The target was the CATRA-Associated Small Protein domain-containing protein from Streptomyces.

Target sequence: MNDDRWARAAEDALTVLELLPDMEATPQEWARVEQLLATAVETAADRRDAEALTAAIREVKDLTGAYHGPARLPEQPPQPPGPPVLDRIPKLVQKIGRLLPGSDA

Starting minibinder sequence: MLSEELARRIRAAFFEFMRKLRAAGNDPERRRRLIRRFVRRIRRAFRSSGEPPYYPYERRRAESNFLFDLFGLARRKLRRQ

The predicted pose of the binder on its target:
């Protein structure tokens, strides 16, 4: 496996994960983010699959930075993440951080 | 697209954030508070800039893009000098 590609994917994932508590999205978007964290992100981390991790994190970024046009009513206003997302973040940060070079403390 | 005043405020917020984050080391509680304050400063700078988005969504997306990019840059600079 190419450790440089993994390291870049892992760093991008950590960047996004650490910002998530301060991002806003609709409740439906947060439910999708939770599913991505619980499945795609965790699995990609377990397998050290750089391409899968990058793709999953890109979708998380898109959900939390996406526009929900004024031409349709949003189901609810954007809000910070709730506990299902907040509780997963530290565990994923720790898991992914342990896989980075030089992270073994 | 950014006015000179907005760019100046973002740069000031970024450099202060970098300095404080470096000083915080691996303290997760302090790191969390610094990130939250940084996000608030960036959003306030965009909202006080007088730049005219036609819809609030353009400002929110610009803010989100800058936040992901700036924090990513900060993390990269703080890993190794």
């Amino acid at each position: 496996m190419n450790d440089d590609r993994w390291a870049r994917a892992a760093e991008d994932a950590l960047t996004v994960l650490e910002l998530l508590p301060d991002m806003e999205a609709t409740p439906q978007e947060w439910a999708r983010v939770e599913q991505l964290l619980a499945t795609a992100v965790e699995t990609a981390a377990d397998r050290r699959d750089a391409e899968a991790l990058t793709a999953a994190i890109r979708e998380v970024k898109d959900l939390t930075g996406a526009y929900h046009g004024p031409a349709r009513l949003p189901e609810q206003p954007p809000q910070p993440p709730g506990p299902p997302v907040l509780d997963r973040i530290p565990k994923l940060v720790q898991k992914i951080g342990r896989l980075l070079p030089g992270s073994d403390a | 697209m950014l006015s000179e005043e907005l760019a100046r405020r973002i740069r000031a917020a970024f450099f202060e954030f970098m300095r404080k984050l470096r000083a915080a080391g691996n303290d997760p509680e302090r790191r969390r508070r610094l990130i939250r304050r940084f996000v608030r400063r960036i959003r306030r700078a965009f909202r006080s800039s007088g730049e005219p988005p036609y819809y609030p969504y353009e400002r929110r997306r610009a803010e989100s893009n800058f936040l992901f990019d700036l924090f990513g840059l900060a993390r990269r600079k703080l890993r190794r000098q």

All structures and binding effects were predicted from computer-generated interfaces, and none was measured.

Following A62L+S64Y, the binder was predicted to bind more tightly than the starting design. On binder helix 3, Ser64 had only grazed the target, whereas Tyr64 packed against target Met23, Lys61 and Gly65. Position 62 made no steady contact either way. Binder Phe68 traded target Leu19 for Asp12 and Thr15, and binder Arg60 lost target Glu24 and Pro78. The tyrosine ring plausibly covered surface that serine could not, although neither substitution was tested alone. This variant became the current lead.

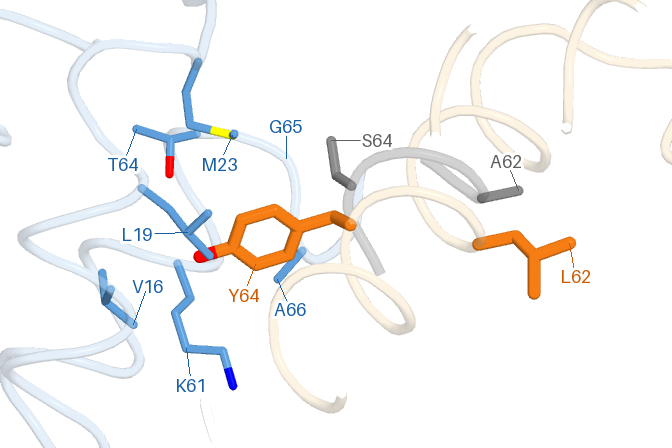
A62L+S64Y near target Met23, Lys61 and Gly65, with old side chains in gray, new ones in orange and target residues in blue. Throughout, dashed lines are the polar contacts of just the one model drawn; some don't hold up in repeat predictions, and the text doesn't count them.

In the I35V+P56R variant, predicted recognition of the target was poorer than with the current lead. Ile35, on binder helix 2, had rested against target Glu18, which the shorter valine hardly reached. Binder loop position 56 had no steady contact before or after. Lost packing was a likely cause, though the pairing left this uncertain.

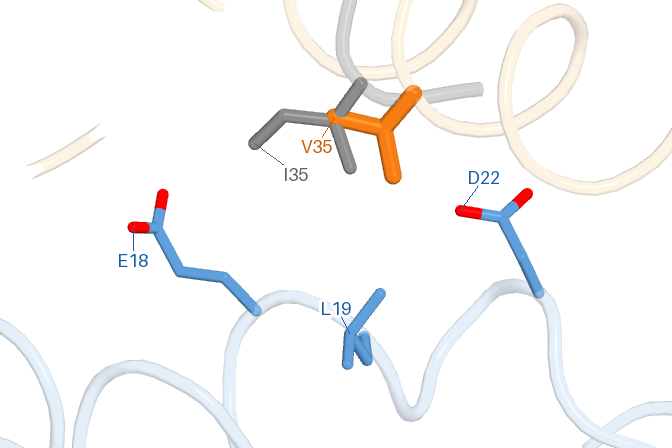
I35V beside target Glu18, Leu19 and Asp22.

With R60F, interaction with the target was predicted to be strongly disfavoured. Arg60, on binder helix 3, had brushed target Gly65 and His68. Phe60 lay against target Gly65, Ala66 and Tyr67, while binder Arg61 lost target Ala66. A bulky, nonpolar ring may have suited this target loop poorly, despite the added contact.

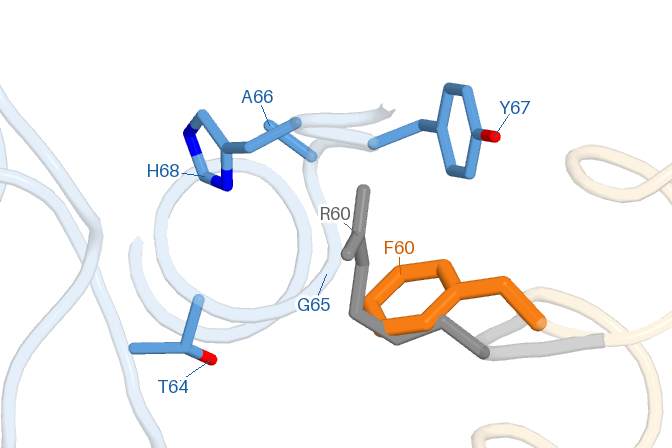
R60F beside target Gly65, Ala66, Tyr67 and His68.

Swapping in P56R+R60F gave a much weaker predicted binder than the current lead. Binder Arg56 found no steady partner, and Phe60 leaned on target Tyr67. Binder Tyr64 exchanged target Lys61 for Thr64, and binder Phe68 returned from target Asp12 and Thr15 to Leu19. Since R60F had fared similarly alone, it probably accounted for the loss.

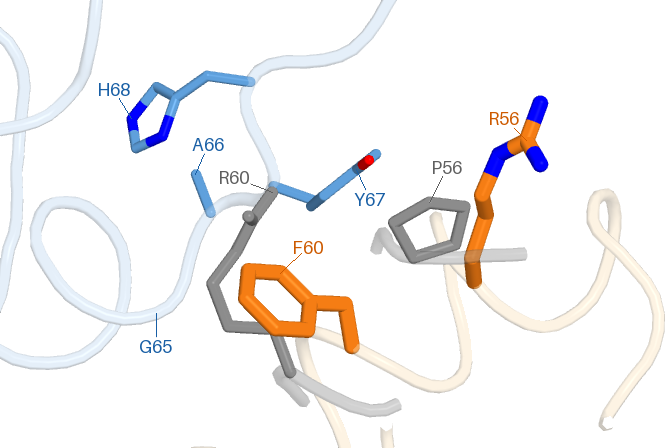
P56R+R60F with target Gly65, Ala66, Tyr67 and His68.

Following G72D, the binder was expected to hold the target less tightly. Gly72, on binder helix 3, had made only glancing contact with target Thr15. Aspartate put a negative charge close to target Asp12, suggesting repulsion between the carboxylates.

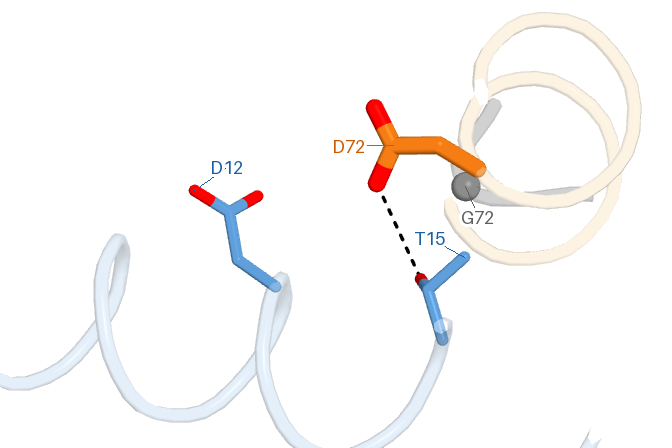
G72D near target Asp12 and Thr15.

In the L67R variant, modelled recognition was far poorer. Leu67, on binder helix 3, had skimmed target Leu19 and Met23, and arginine skimmed only Leu19. Among other shifts, binder Arg43 lost its hydrogen bond to the target Asp22 backbone, and binder Tyr64 lost target Lys61. A long, charged side chain beside this hydrophobic patch may have unsettled its neighbours.

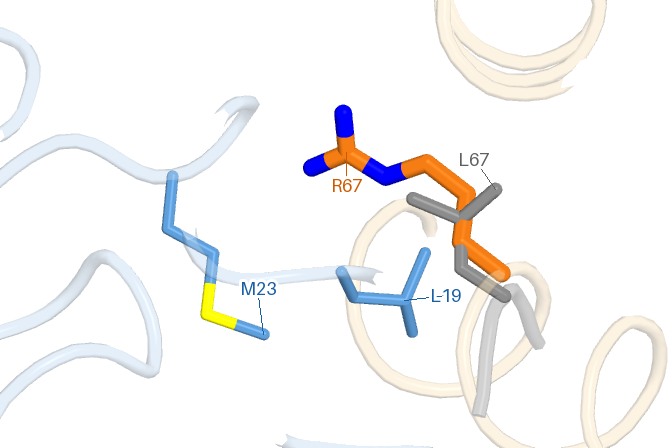
L67R near target Leu19 and Met23.

With R60E, the interaction was predicted to be favoured. Where binder Arg60 had only brushed target Gly65 and His68, Glu60 settled against target Ala66. Glutamate may have fitted this loop better than the larger arginine or phenylalanine, but no new salt bridge appeared to explain the gain. The substitution joined A62L+S64Y in the current lead.

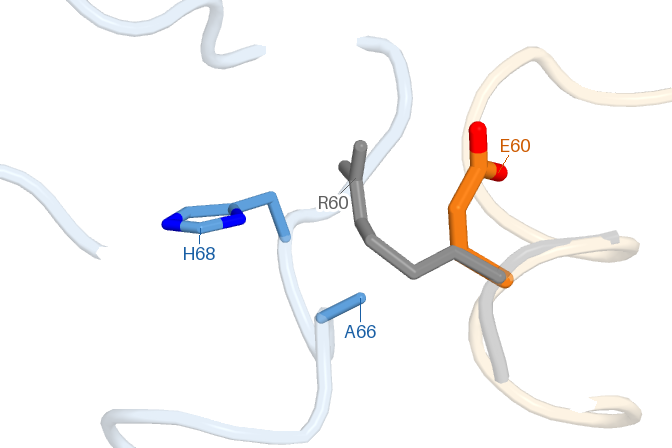
R60E beside target Ala66 and His68.

Swapping E58Y into the new lead left a much weaker binder in the prediction. Neither residue at this helix 3 position touched the target steadily. Binder Phe68 lost target Asp12 and Thr15, although contacts formed elsewhere, including a hydrogen bond from binder Glu60 to the target His68 backbone. The effect seemed indirect, and the contacts did not explain its size.

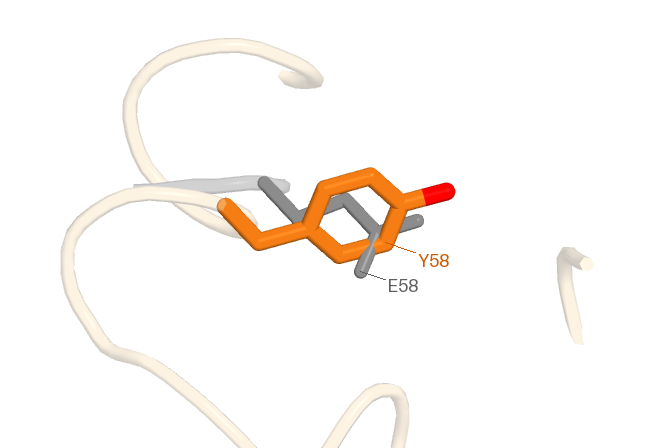
E58Y, with no target residue close enough to be drawn.

Following P28L, the binder was predicted to bind about as tightly as the current lead. Neither proline nor leucine at this helix 2 position engaged the target steadily, consistent with a site outside the interface. The substitution was not kept.

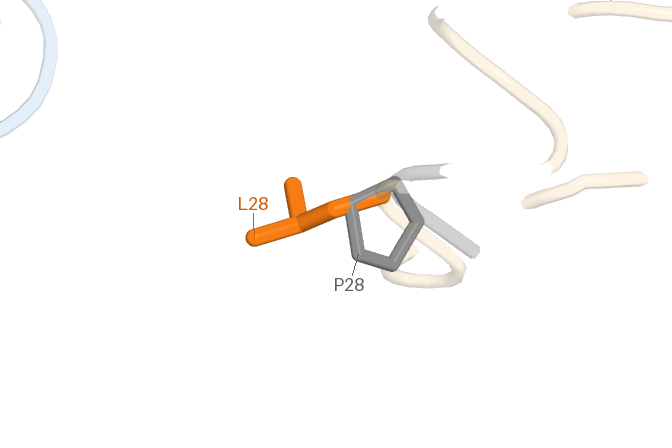
P28L, with no target residue within drawing distance.

In the I35R+R36N variant, computed recognition was far poorer. On binder helix 2, Ile35 had packed against target Glu18, and Arg36 against target Asp22. The variant could not be placed reliably on the target, so its contacts were unknown and neither substitution could be singled out.

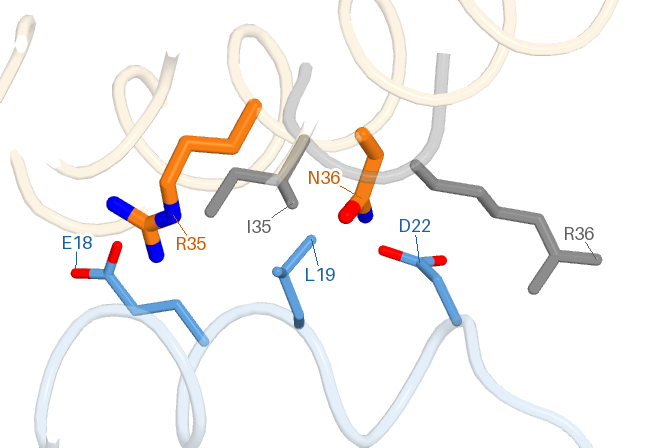
I35R+R36N with target Glu18, Leu19 and Asp22.

With P28L+F71I, the modelled interaction was disfavoured. Phe71, on binder helix 3, had spanned target Thr15, Glu18 and Leu19, but isoleucine no longer reached Glu18. Binder Arg32 lost its hydrogen bond to that residue's backbone, and binder Arg75 lost target Thr15. Binder Leu28 scarcely met target Gln94. Because P28L alone had been about neutral, removal of the aromatic ring was the likelier cause.

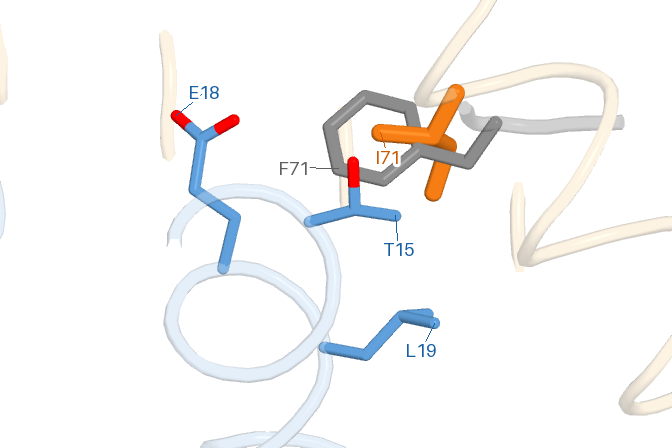
F71I beside target Thr15, Glu18 and Leu19.

Swapping in P56K left predicted binding much like that of the current lead, which was retained. This binder loop position formed no lasting target contact as proline or lysine, so the added charge apparently had little to act on.

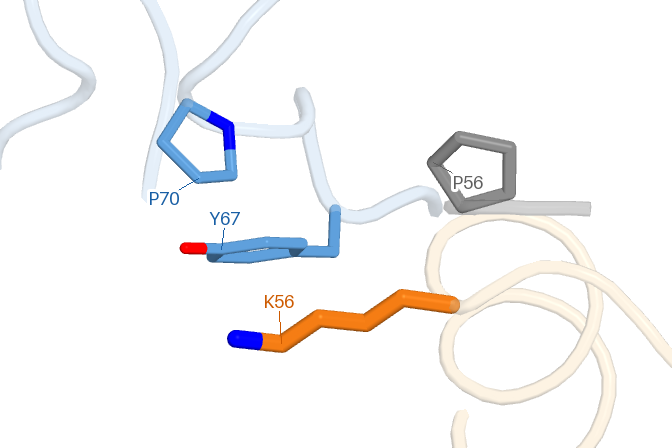
P56K with target Tyr67 and Pro70.

Following R31W+R43W, the binder was predicted to bind far less tightly. On binder helix 2, Arg31 had formed a salt bridge with target Glu18, and Arg43 a hydrogen bond to the target Asp22 backbone. No trustworthy bound arrangement emerged for the variant. Tryptophan lacks arginine's charge and flexibility, which probably mattered on this acidic surface, though the individual effects were unresolved.

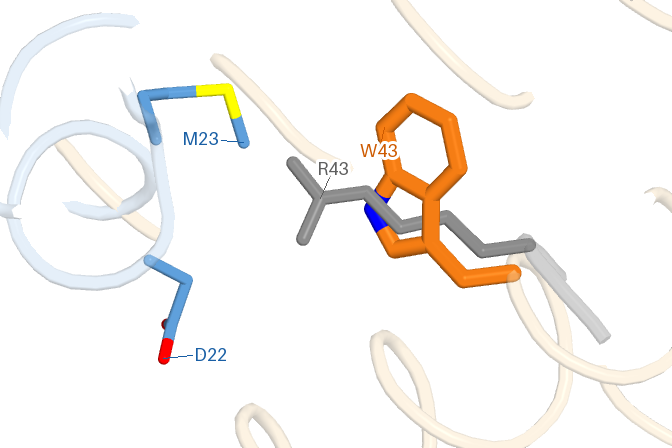
R43W near target Asp22 and Met23, with the variant laid onto the earlier design's pose.

In the P56R+E58Y variant, predicted recognition was far poorer. The binder shifted on the target, and its previously unengaged position 58 met target Tyr67, while its Arg56 stayed unpartnered. Binder Tyr64 lost target Lys61, and binder Phe68 moved from target Asp12 and Thr15 to Leu19 and Met23. E58Y had been similarly costly alone and was the probable cause.

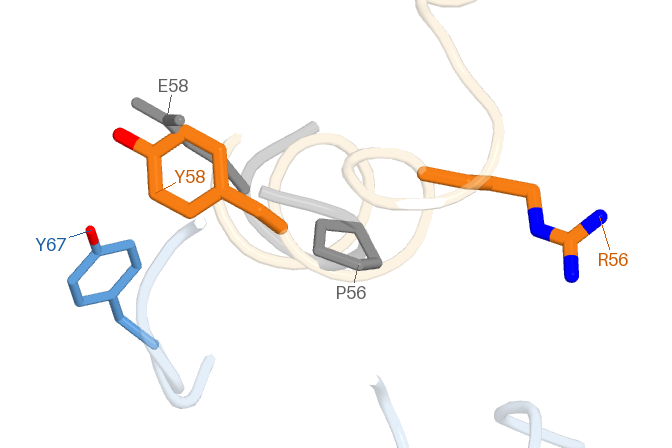
P56R+E58Y near target Tyr67, with the old binder laid onto the new pose.

With R43L+R61L, the computed interaction was strongly disfavoured. Binder Arg43 had donated a hydrogen bond to the target Asp22 backbone, and binder Arg61 had lightly touched target Gly65, Ala66 and Tyr67. The variant's placement was too uncertain to assign contacts. A leucine side chain cannot make that bond, a plausible cost that could not be separated from the change at position 61.

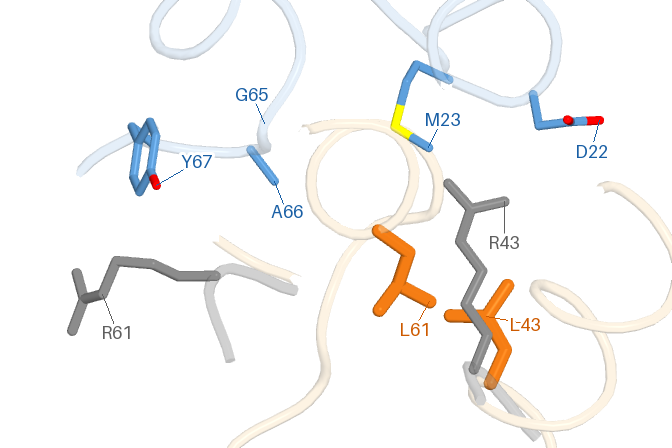
R43L+R61L near target Asp22, Met23, Ala66 and Tyr67, with the variant laid onto the earlier design's pose.

Swapping in R32K gave a binder expected to bind much like the current lead. Arg32, on binder helix 2, had hydrogen-bonded to the target Glu18 backbone, rested on target Pro21 and formed a salt bridge with target Asp22. Lysine kept none of these contacts, but binder Arg36 took up a salt bridge with Asp22, perhaps compensating. The lead was unchanged.

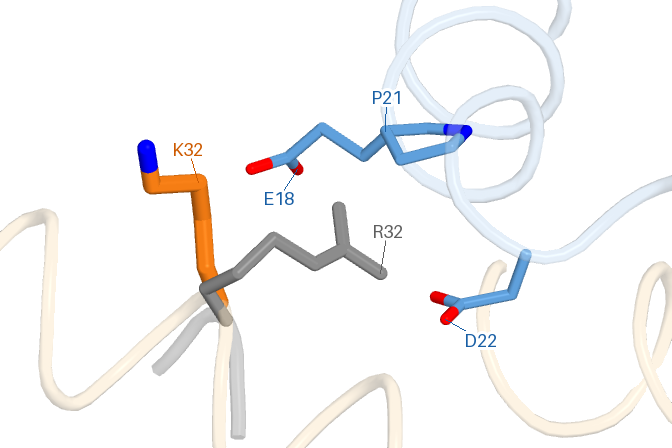
R32K near target Glu18, Pro21 and Asp22.

The best design overall carried R60E+A62L+S64Y. It was predicted to bind far better than the starting design, with a confidently modelled interface.

Final sequence: MLSEELARRIRAAFFEFMRKLRAAGNDPERRRRLIRRFVRRIRRAFRSSGEPPYYPYERERLEYNFLFDLFGLARRKLRRQ

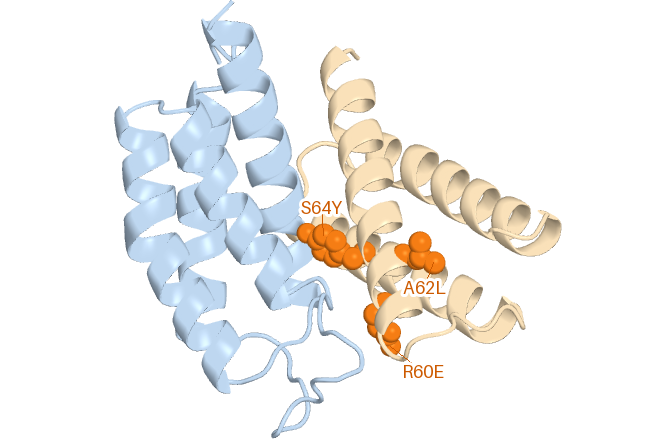
The final complex, with the target in pale blue, the binder in pale orange and the R60E+A62L+S64Y side chains as orange spheres.

The predictions favoured an aromatic centre on binder helix 3: Tyr64 against target Met23, Lys61 and Gly65, Phe68 against target Asp12, Thr15, Val16 and Lys61, and Phe71 across target Thr15, Glu18 and Leu19. Around it, binder Arg31, Arg75 and Arg79 paired with target Glu18 or Glu11, although the roles of binder Phe68, Arg75 and Arg79 rested on contacts alone. Target Asp22 took a salt bridge from binder Arg32 or Arg36 and a backbone hydrogen bond from binder Arg43. The preferred binder also had hydrophobic Ile35 and Leu67, and glutamate at position 60.

The predictions argued against phenylalanine at binder position 60, tyrosine at 58, arginine at 67 and aspartate at 72. Paired substitutions also cautioned against shrinking binder Ile35 or Phe71, or trading the helix 2 arginines for uncharged side chains.